Mutating a minibinder against pulmonary surfactant-associated protein D

The target was pulmonary surfactant-associated protein D: MPSPRSAAENHALQLLLDVENKGAAFLSMTDFKTKGWFTYPGGKPLVYSNWAPGEPNNDGGNEHCVEMYTNGKWNDKHCGVNRLVICEF

The starting minibinder was: MEKRRKILSLNLKNDDGLIVDIALIVISKNEVLLELYITINGKRIAEIIKKIPPERAEEIVKKIFKRLKDIFSDKRIEEMEKEFLKMIRENQ

In silico complex, binder last:
């Protein structure tokens, strides 16, 4: 799973979603180490983010994963949700 | 038989160091390839060669070119979209 670190990488991921005809992708960042604080795998702080307005909001209290919409904006999401779209290359 | 392969391509750059190379390759009625290469700050980060269903080729091309217009301000994008679509339609 990707973890975009810049606007250019976020745009590249959007284009890859379009090529694969996917609606959304899970990113690699989680807040499992410290709830409310999303980090890369291994726990390092984010150097870039593109959260949708009002996100992350932990809707329902169980949203520890991150999805990126086709418009490039990020949302926190339940990690166990069945996603029809997975960004695998 | 090498006579009917048709290729169209486009190279795009923006101020963020993003470079996109995209090509549509029509080999036969049933064999259409899409190639995508993405480079960021001189580093190649993606290389995709994908056989796309001919019946969905227009949908896929339109979606990609809409994204390219959002990312790049290159006047060639609209003209090349028309050329990609024309090549797909002529293959049907």
């Amino acid at each position: 799973m990707p973890s975009p670190r810049s606007a250019a990488e976020n745009h590249a991921l959007q284009l890859l979603l379009d090529v694969e005809n996917k609606g959304a992708a899970f990113l690699s960042m989680t807040d499992f180490k410290t709830k409310g604080w999303f980090t890369y795998p291994g726990g390092k702080p984010l150097v870039y983010s593109n959260w949708a307005p009002g996100e992350p909001n932990n809707d329902g209290g169980n949203e520890h994963c991150v999805e990126m919409y086709t418009n490039g904006k990020w949302n926190d999401k339940h990690c166990g949700v069945n996603r029809l779209v997975i960004c695998e290359f | 038989m090498e006579k009917r392969r048709k290729i169209l391509s486009l190279n795009l750059k923006n101020d963020d160091g993003l470079i996109v190379d995209i090509a549509l390759i029509v080999i036969s009625k049933n064999e259409v390839l899409l190639e995508l290469y993405i480079t960021i700050n001189g580093k190649r980060i993606a290389e995709i060669i994908k056989k796309i269903p001919p019946e969905r080729a227009e949908e896929i091309v339109k979606k990609i070119f809409k994204r390219l217009k959002d990312i790049f301000s290159d006047k060639r994008i609209e003209e090349m979209e028309k050329e990609f679509l024309k090549m797909i339609r002529e293959n049907q």

All structures and effects on binding described here were computed with a model rather than measured.

Design 1. With A23T+I40V in place, predicted binding stayed about level, and the starting design remained the current lead. Binder position 23, on strand 2, made no lasting target contact as either residue. On strand 3, Val40 lay against target Ala8 and Glu9 as Ile40 had, suggesting that a slightly smaller branched side chain sufficed. Binder Leu36 lost touch with target Val19.

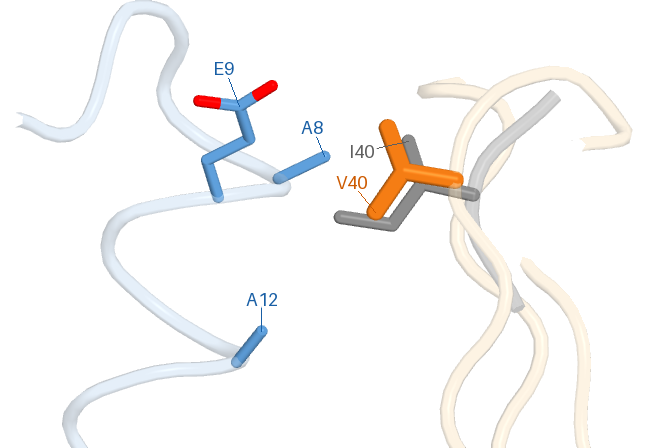
I40V beside target Ala8, Glu9 and Ala12, with the old side chain gray, the new one orange and target residues blue. Here and below, any dashes link polar atoms that lie close in one sampled model; the discussion ignores those that don't recur across predictions.

Design 2. The binder with R67T+D70Q was expected to bind more avidly, and became the current lead. On helix 1, Arg67 had formed a salt bridge with target Asp18 and a hydrogen bond to the backbone of target Thr70. Thr67 replaced these with a hydrogen bond to Asp18, still resting against target Gln14 and Leu15. Binder Gln70, unlike the unengaged aspartate, hydrogen-bonded to target Gln14 and the Asn71 backbone. Neutral polar groups may have suited this patch, though neither mutation was tested alone.

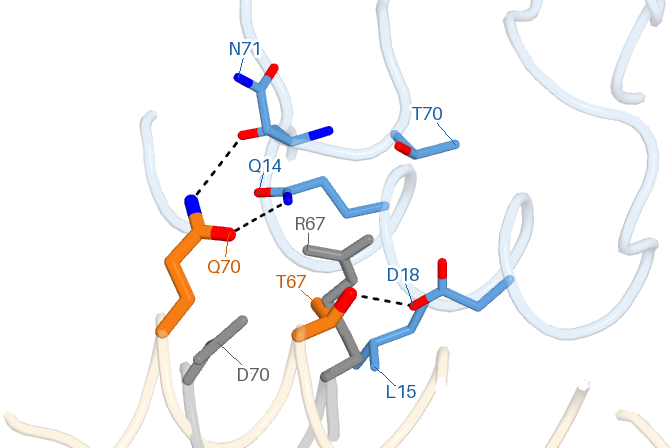
R67T+D70Q with target Gln14, Leu15, Asp18, Thr70 and Asn71.

Design 3. All told, the Y37N+I88A variant was predicted to bind much like the current lead, and was set aside. Neither binder position, on strand 3 and helix 2 respectively, engaged the target before or after.

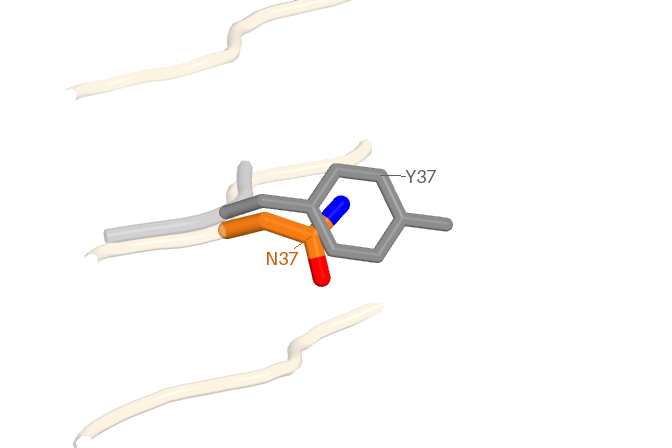
Y37N, with no target residue near enough to draw.

Design 4. With I7K in place, modelled binding held roughly steady, so the mutation was not kept. This strand 1 position lay outside the interface, and the new lysine found no target partner.

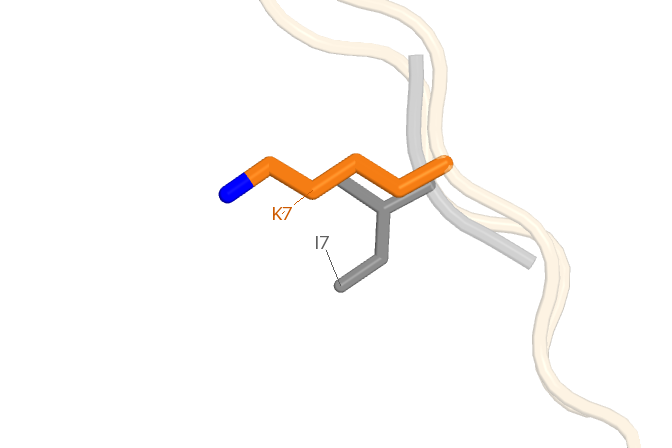
I7K, with no target residue within drawing range.

Design 5. The binder with L36Y was expected to bind less avidly than the current lead, and was dropped. On strand 3, Leu36 had touched target Leu15. Tyrosine reached both Leu15 and Val19, but binder Leu34 lost its own contact with Val19. The bulky ring and its hydroxyl may have fitted this aliphatic patch less well.

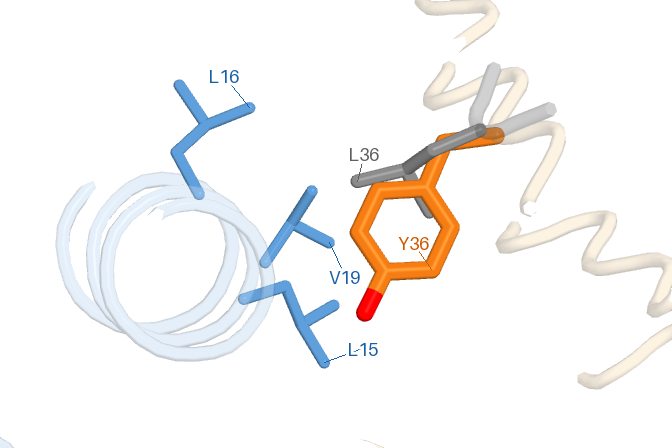
L36Y with target Leu15, Leu16 and Val19.

Design 6. Overall, the R56T+I60Q variant bound about the same in the model, and was not retained. On helix 1, Arg56 had only grazed target Asn21, and threonine made no lasting contact. Gln60 kept the isoleucine's contact with Asn21 and added a hydrogen bond to the backbone of target Val19. However, binder Lys63 no longer nestled against target Asp18 and Asn21, perhaps offsetting that gain.

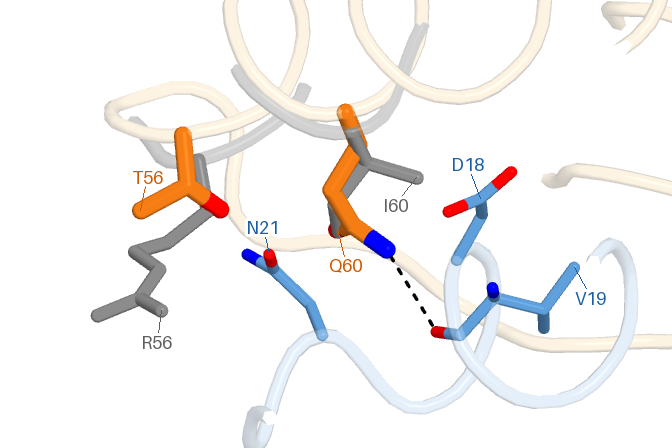
R56T+I60Q with target Asp18, Val19 and Asn21.

Design 7. With I64L in place, computed binding stayed about level, leaving the current lead unchanged. Ile64, on helix 1, had only brushed target Leu15, Asp18 and Val19, whereas leucine settled against all three. The closer contact brought no clear predicted benefit.

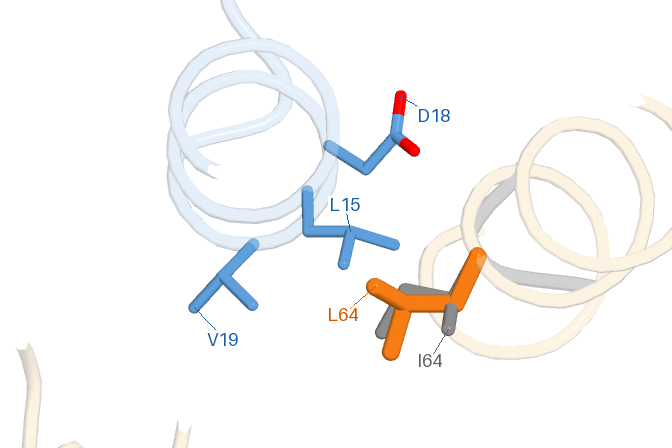
I64L with target Leu15, Asp18 and Val19.

Design 8. The binder with L18M+I38M was expected to bind about as avidly as the current lead, and was passed over. On strand 2, Met18 lay against target Ala8, His11 and Ala12, where leucine had skimmed the first two. On strand 3, Met38 added target Leu16 to the isoleucine's contacts with Ala12 and Leu15. Meanwhile, binder Val20 and Leu36 lost target Leu15, so the longer side chains seemed to redistribute packing without improving it.

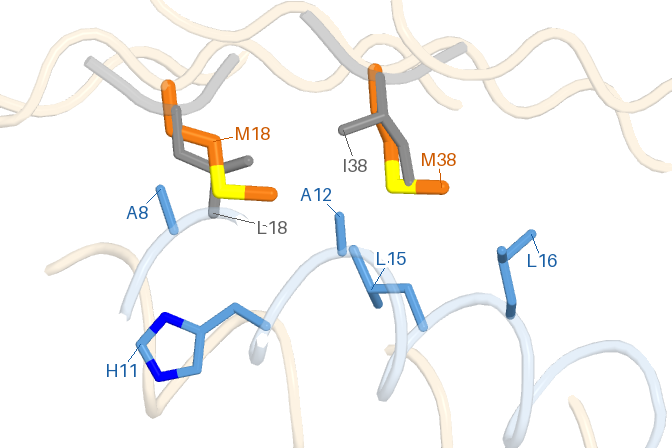
L18M+I38M with target Ala8, His11, Ala12, Leu15 and Leu16.

Design 9. All told, the L36D+I40F variant was predicted to bind far more weakly, and was discarded. Binder Leu36 had covered target Leu15, and Ile40 had met target Ala8 and Glu9. The variant could not be placed reliably, leaving its contacts unknown. A charge beside Leu15, an oversized ring at binder position 40, or both could have been responsible.

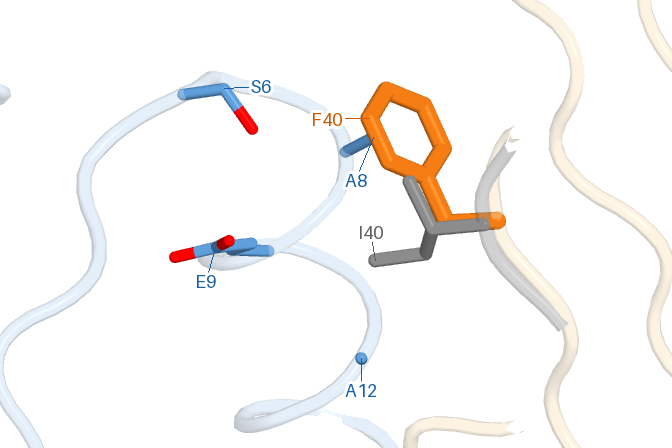
I40F laid onto the earlier design's pose, with target Ser6, Ala8, Glu9 and Ala12.

Design 10. With L18A in place, predicted binding fell, and the binder kept Leu18. Its light contact with target Ala8 and His11 vanished with alanine, and binder Val20 lost target Leu15, among other changes. Since methionine had been tolerated in design 8, a sizeable nonpolar side chain here may have supported the neighbouring packing.

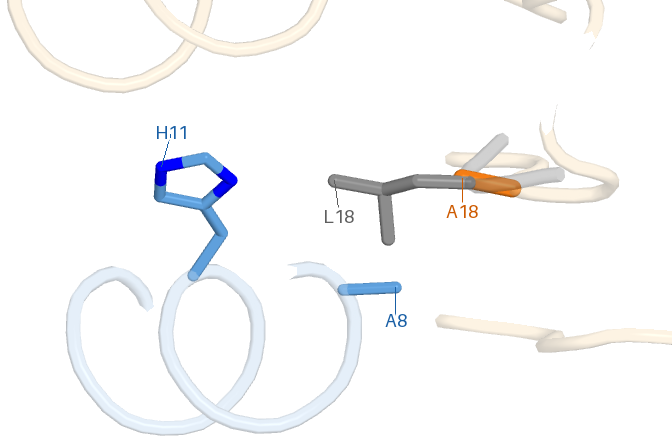
L18A with target Ala8 and His11.

Design 11. The binder with L34D+I64F was expected to bind far less avidly than the current lead, and was rejected. Leu34, on strand 3, had rested against target Val19, which binder Ile64 also brushed. No dependable bound arrangement emerged. Placing a carboxylate by this nonpolar patch or crowding it with phenylalanine were both plausible causes.

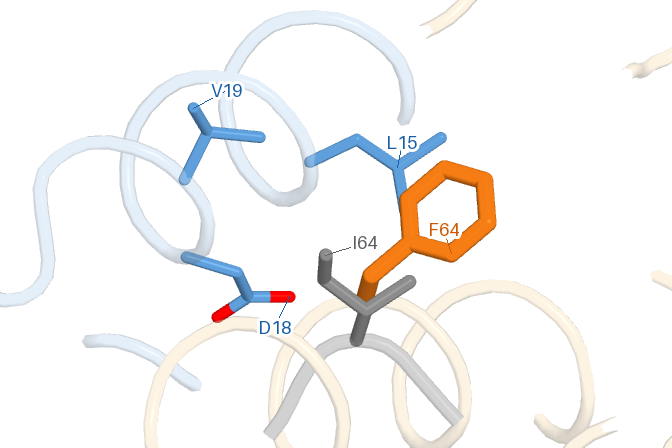
I64F laid onto the earlier design's pose, with target Leu15, Asp18 and Val19.

Design 12. On balance, the L33R variant bound much as before in the model, and was not carried forward. Neither residue engaged the target. Side chains alternate sides along a strand, so binder position 33 probably faced away from the surface used by Leu34.

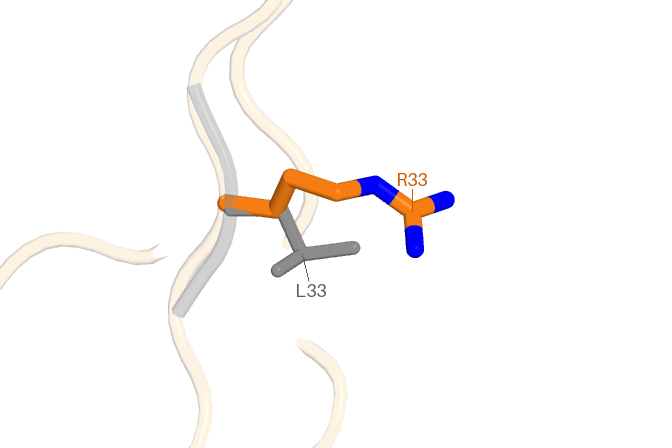
L33R, with no target residue close enough to show.

Design 13. With T67E+L68I in place, computed binding fell, and the current lead stood. Glu67 hydrogen-bonded to target His11 and Gln14, but put a negative charge near target Asp18, the threonine's former partner. Ile68 only skimmed target Leu15, which leucine had pressed against. The binder shifted, and its Val20 and Ile38 also lost Leu15. Both repulsion and poorer packing may have contributed.

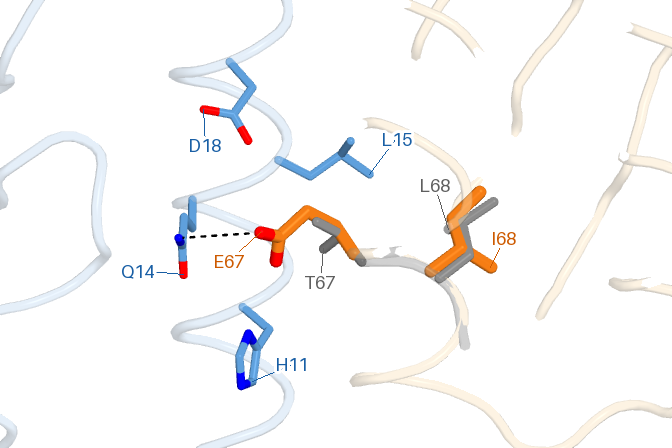
T67E+L68I with target His11, Gln14, Leu15 and Asp18, the old binder laid onto the new pose.

Design 14. The binder with M1S+I48R was expected to bind more avidly, and became the current lead. Binder position 1, in a loop, stayed clear of the target. On strand 4, Arg48 preserved the isoleucine's contact with target Leu16 and added a hydrogen bond to the backbone of target Glu88. Binder Ile38 and Ala46 also regained Leu16. Arginine's nonpolar stem and polar tip offered the likelier explanation, although the mutations were not separated.

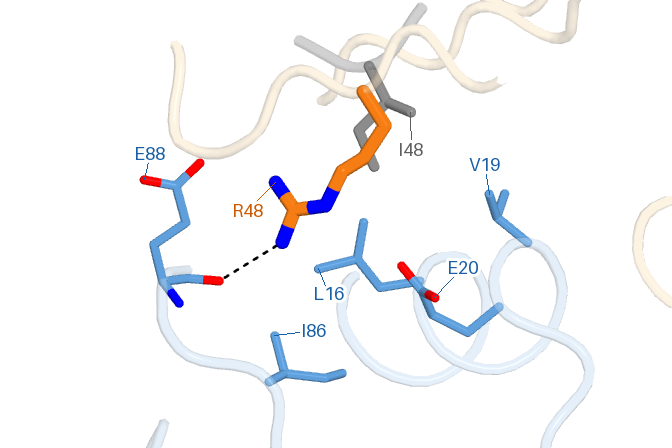
I48R with target Leu16, Val19, Glu20, Ile86 and Glu88.

Design 15. All told, the L68P+I71V variant was predicted to bind far more weakly, and was dropped. Pro68 lost the leucine's contact with target Leu15, while Val71 met target Ala8 and His11 instead of His11 and Leu15. The binder moved, taking its Val20 and Ile38 off Leu15 too. Proline lacks a backbone hydrogen bond donor and may have distorted helix 1, though its effect was not isolated.

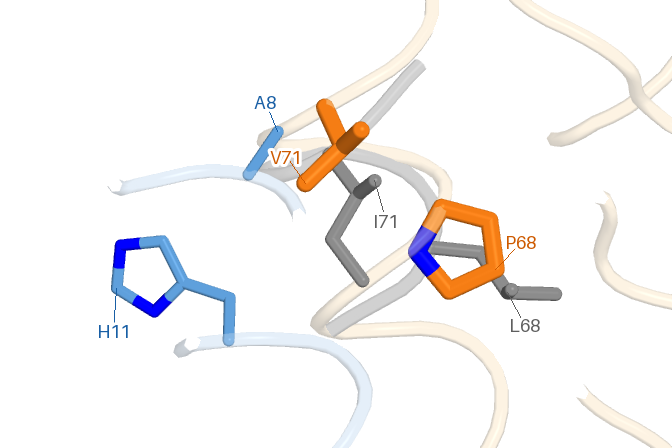
L68P+I71V with target Ala8 and His11, the old binder laid onto the new pose.

Design 16. With T67E alone added to the current lead, predicted binding fell sharply, so Thr67 stayed. Glutamate still touched target Leu15 and hydrogen-bonded to His11, but gave up Gln14 and the bond to Asp18. The binder shifted and lost packing through Val20, Ile38 and Ile40, as in design 13. An acid near target Asp18 therefore seemed enough to unsettle the interface.

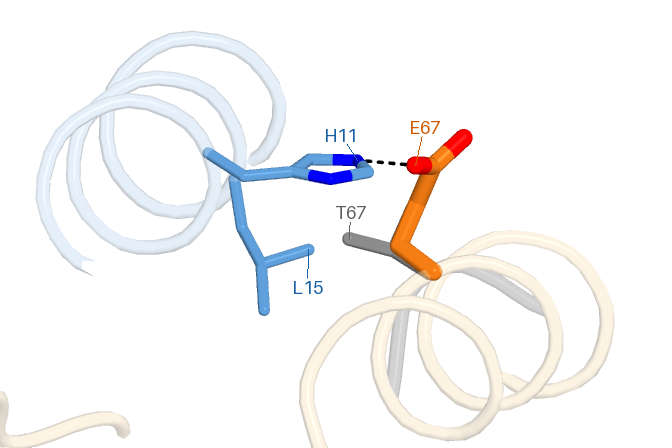
T67E with target His11 and Leu15, the old binder laid onto the new pose.

Design 17. Overall, the K51I variant was predicted to bind more strongly, and became the current lead. Neither residue at this strand 4 position made lasting target contact. Elsewhere, binder Arg48 and Ile60 picked up target Val19 as Leu34 released it, and binder Gln70 recovered a bond to the target Asn71 backbone that design 14 had lost. The effect was presumably indirect, and the contacts did not reveal its cause.

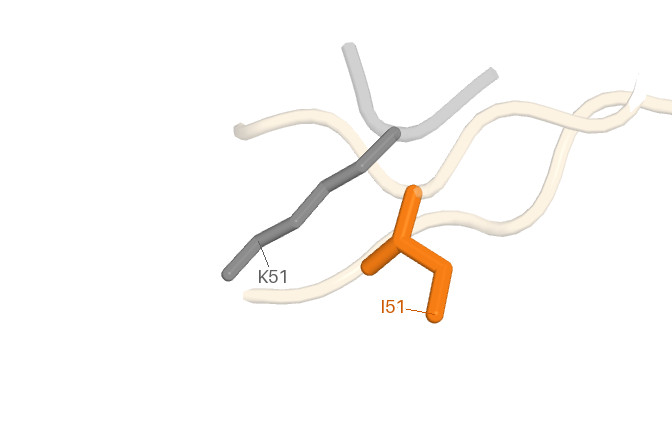
K51I, with no target residue near enough to draw.

Design 18. The binder with K63T+T67M was expected to bind far less avidly than the current lead, and was discarded. On helix 1, Lys63 had lain against target Asp18 and hydrogen-bonded to Asn21, while Thr67 had bonded to Asp18. The model found no trustworthy placement for the variant. Losing both polar links was a plausible cause, but each mutation's share remained unknown.

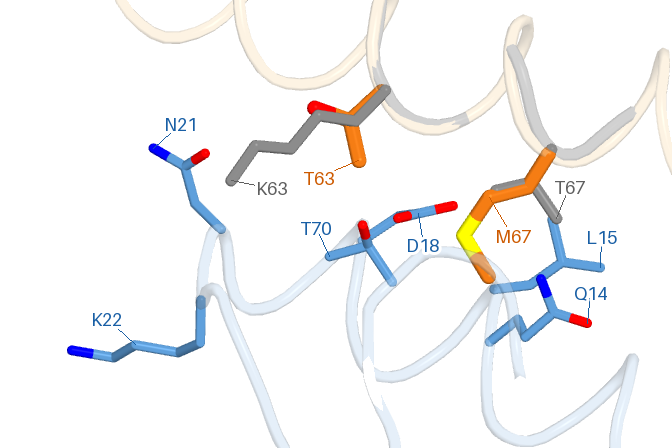
K63T+T67M laid onto the earlier design's pose, with target Gln14, Leu15, Asp18, Asn21, Lys22 and Thr70.

The best binder was design 17, which carried M1S+I48R+K51I+R67T+D70Q and was predicted to bind far more strongly than the start: SEKRRKILSLNLKNDDGLIVDIALIVISKNEVLLELYITINGKRIAERIKIIPPERAEEIVKKIFKTLKQIFSDKRIEEMEKEFLKMIRENQ

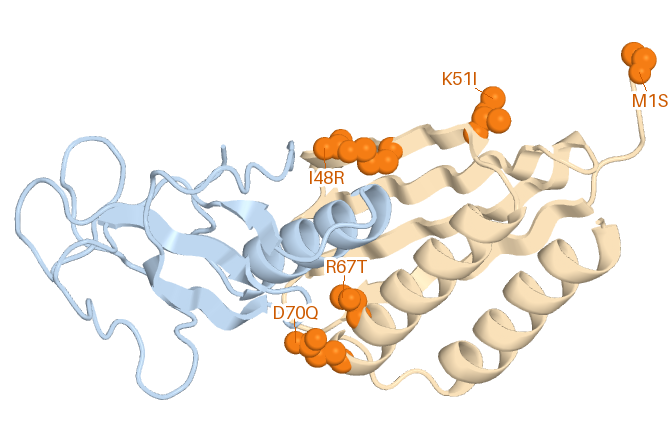
The final complex, with the target pale blue, the binder pale orange and side chains that differ from the start as orange spheres.

The predictions favored an aliphatic surface against the target helix bearing Ala12, Leu15, Leu16 and Val19. Binder Val20, Leu36, Ile38, Ala46, Ile60, Leu68 and Ile71 supplied it, with Leu18 beside target His11 and isoleucine or valine at position 40 beside target Ala8 and Glu9. Around this core, the favored side chains were polar. Binder Arg48 and Lys50 formed salt bridges with target Glu20 in the final model, and binder Glu59 and Lys63 hydrogen-bonded to target Asn21. The binder's small, neutral Thr67 bonded to target Asp18, and its Gln70 to target Gln14 and the Asn71 backbone. Away from the interface, isoleucine was preferred to lysine at binder position 51.

The predictions disfavored glutamate at binder position 67, tyrosine at 36 and alanine at 18. On the less certain evidence of paired mutations, they also argued against aspartate at 34 or 36, phenylalanine at 40 or 64, proline at 68, and giving up Lys63 and Thr67 together.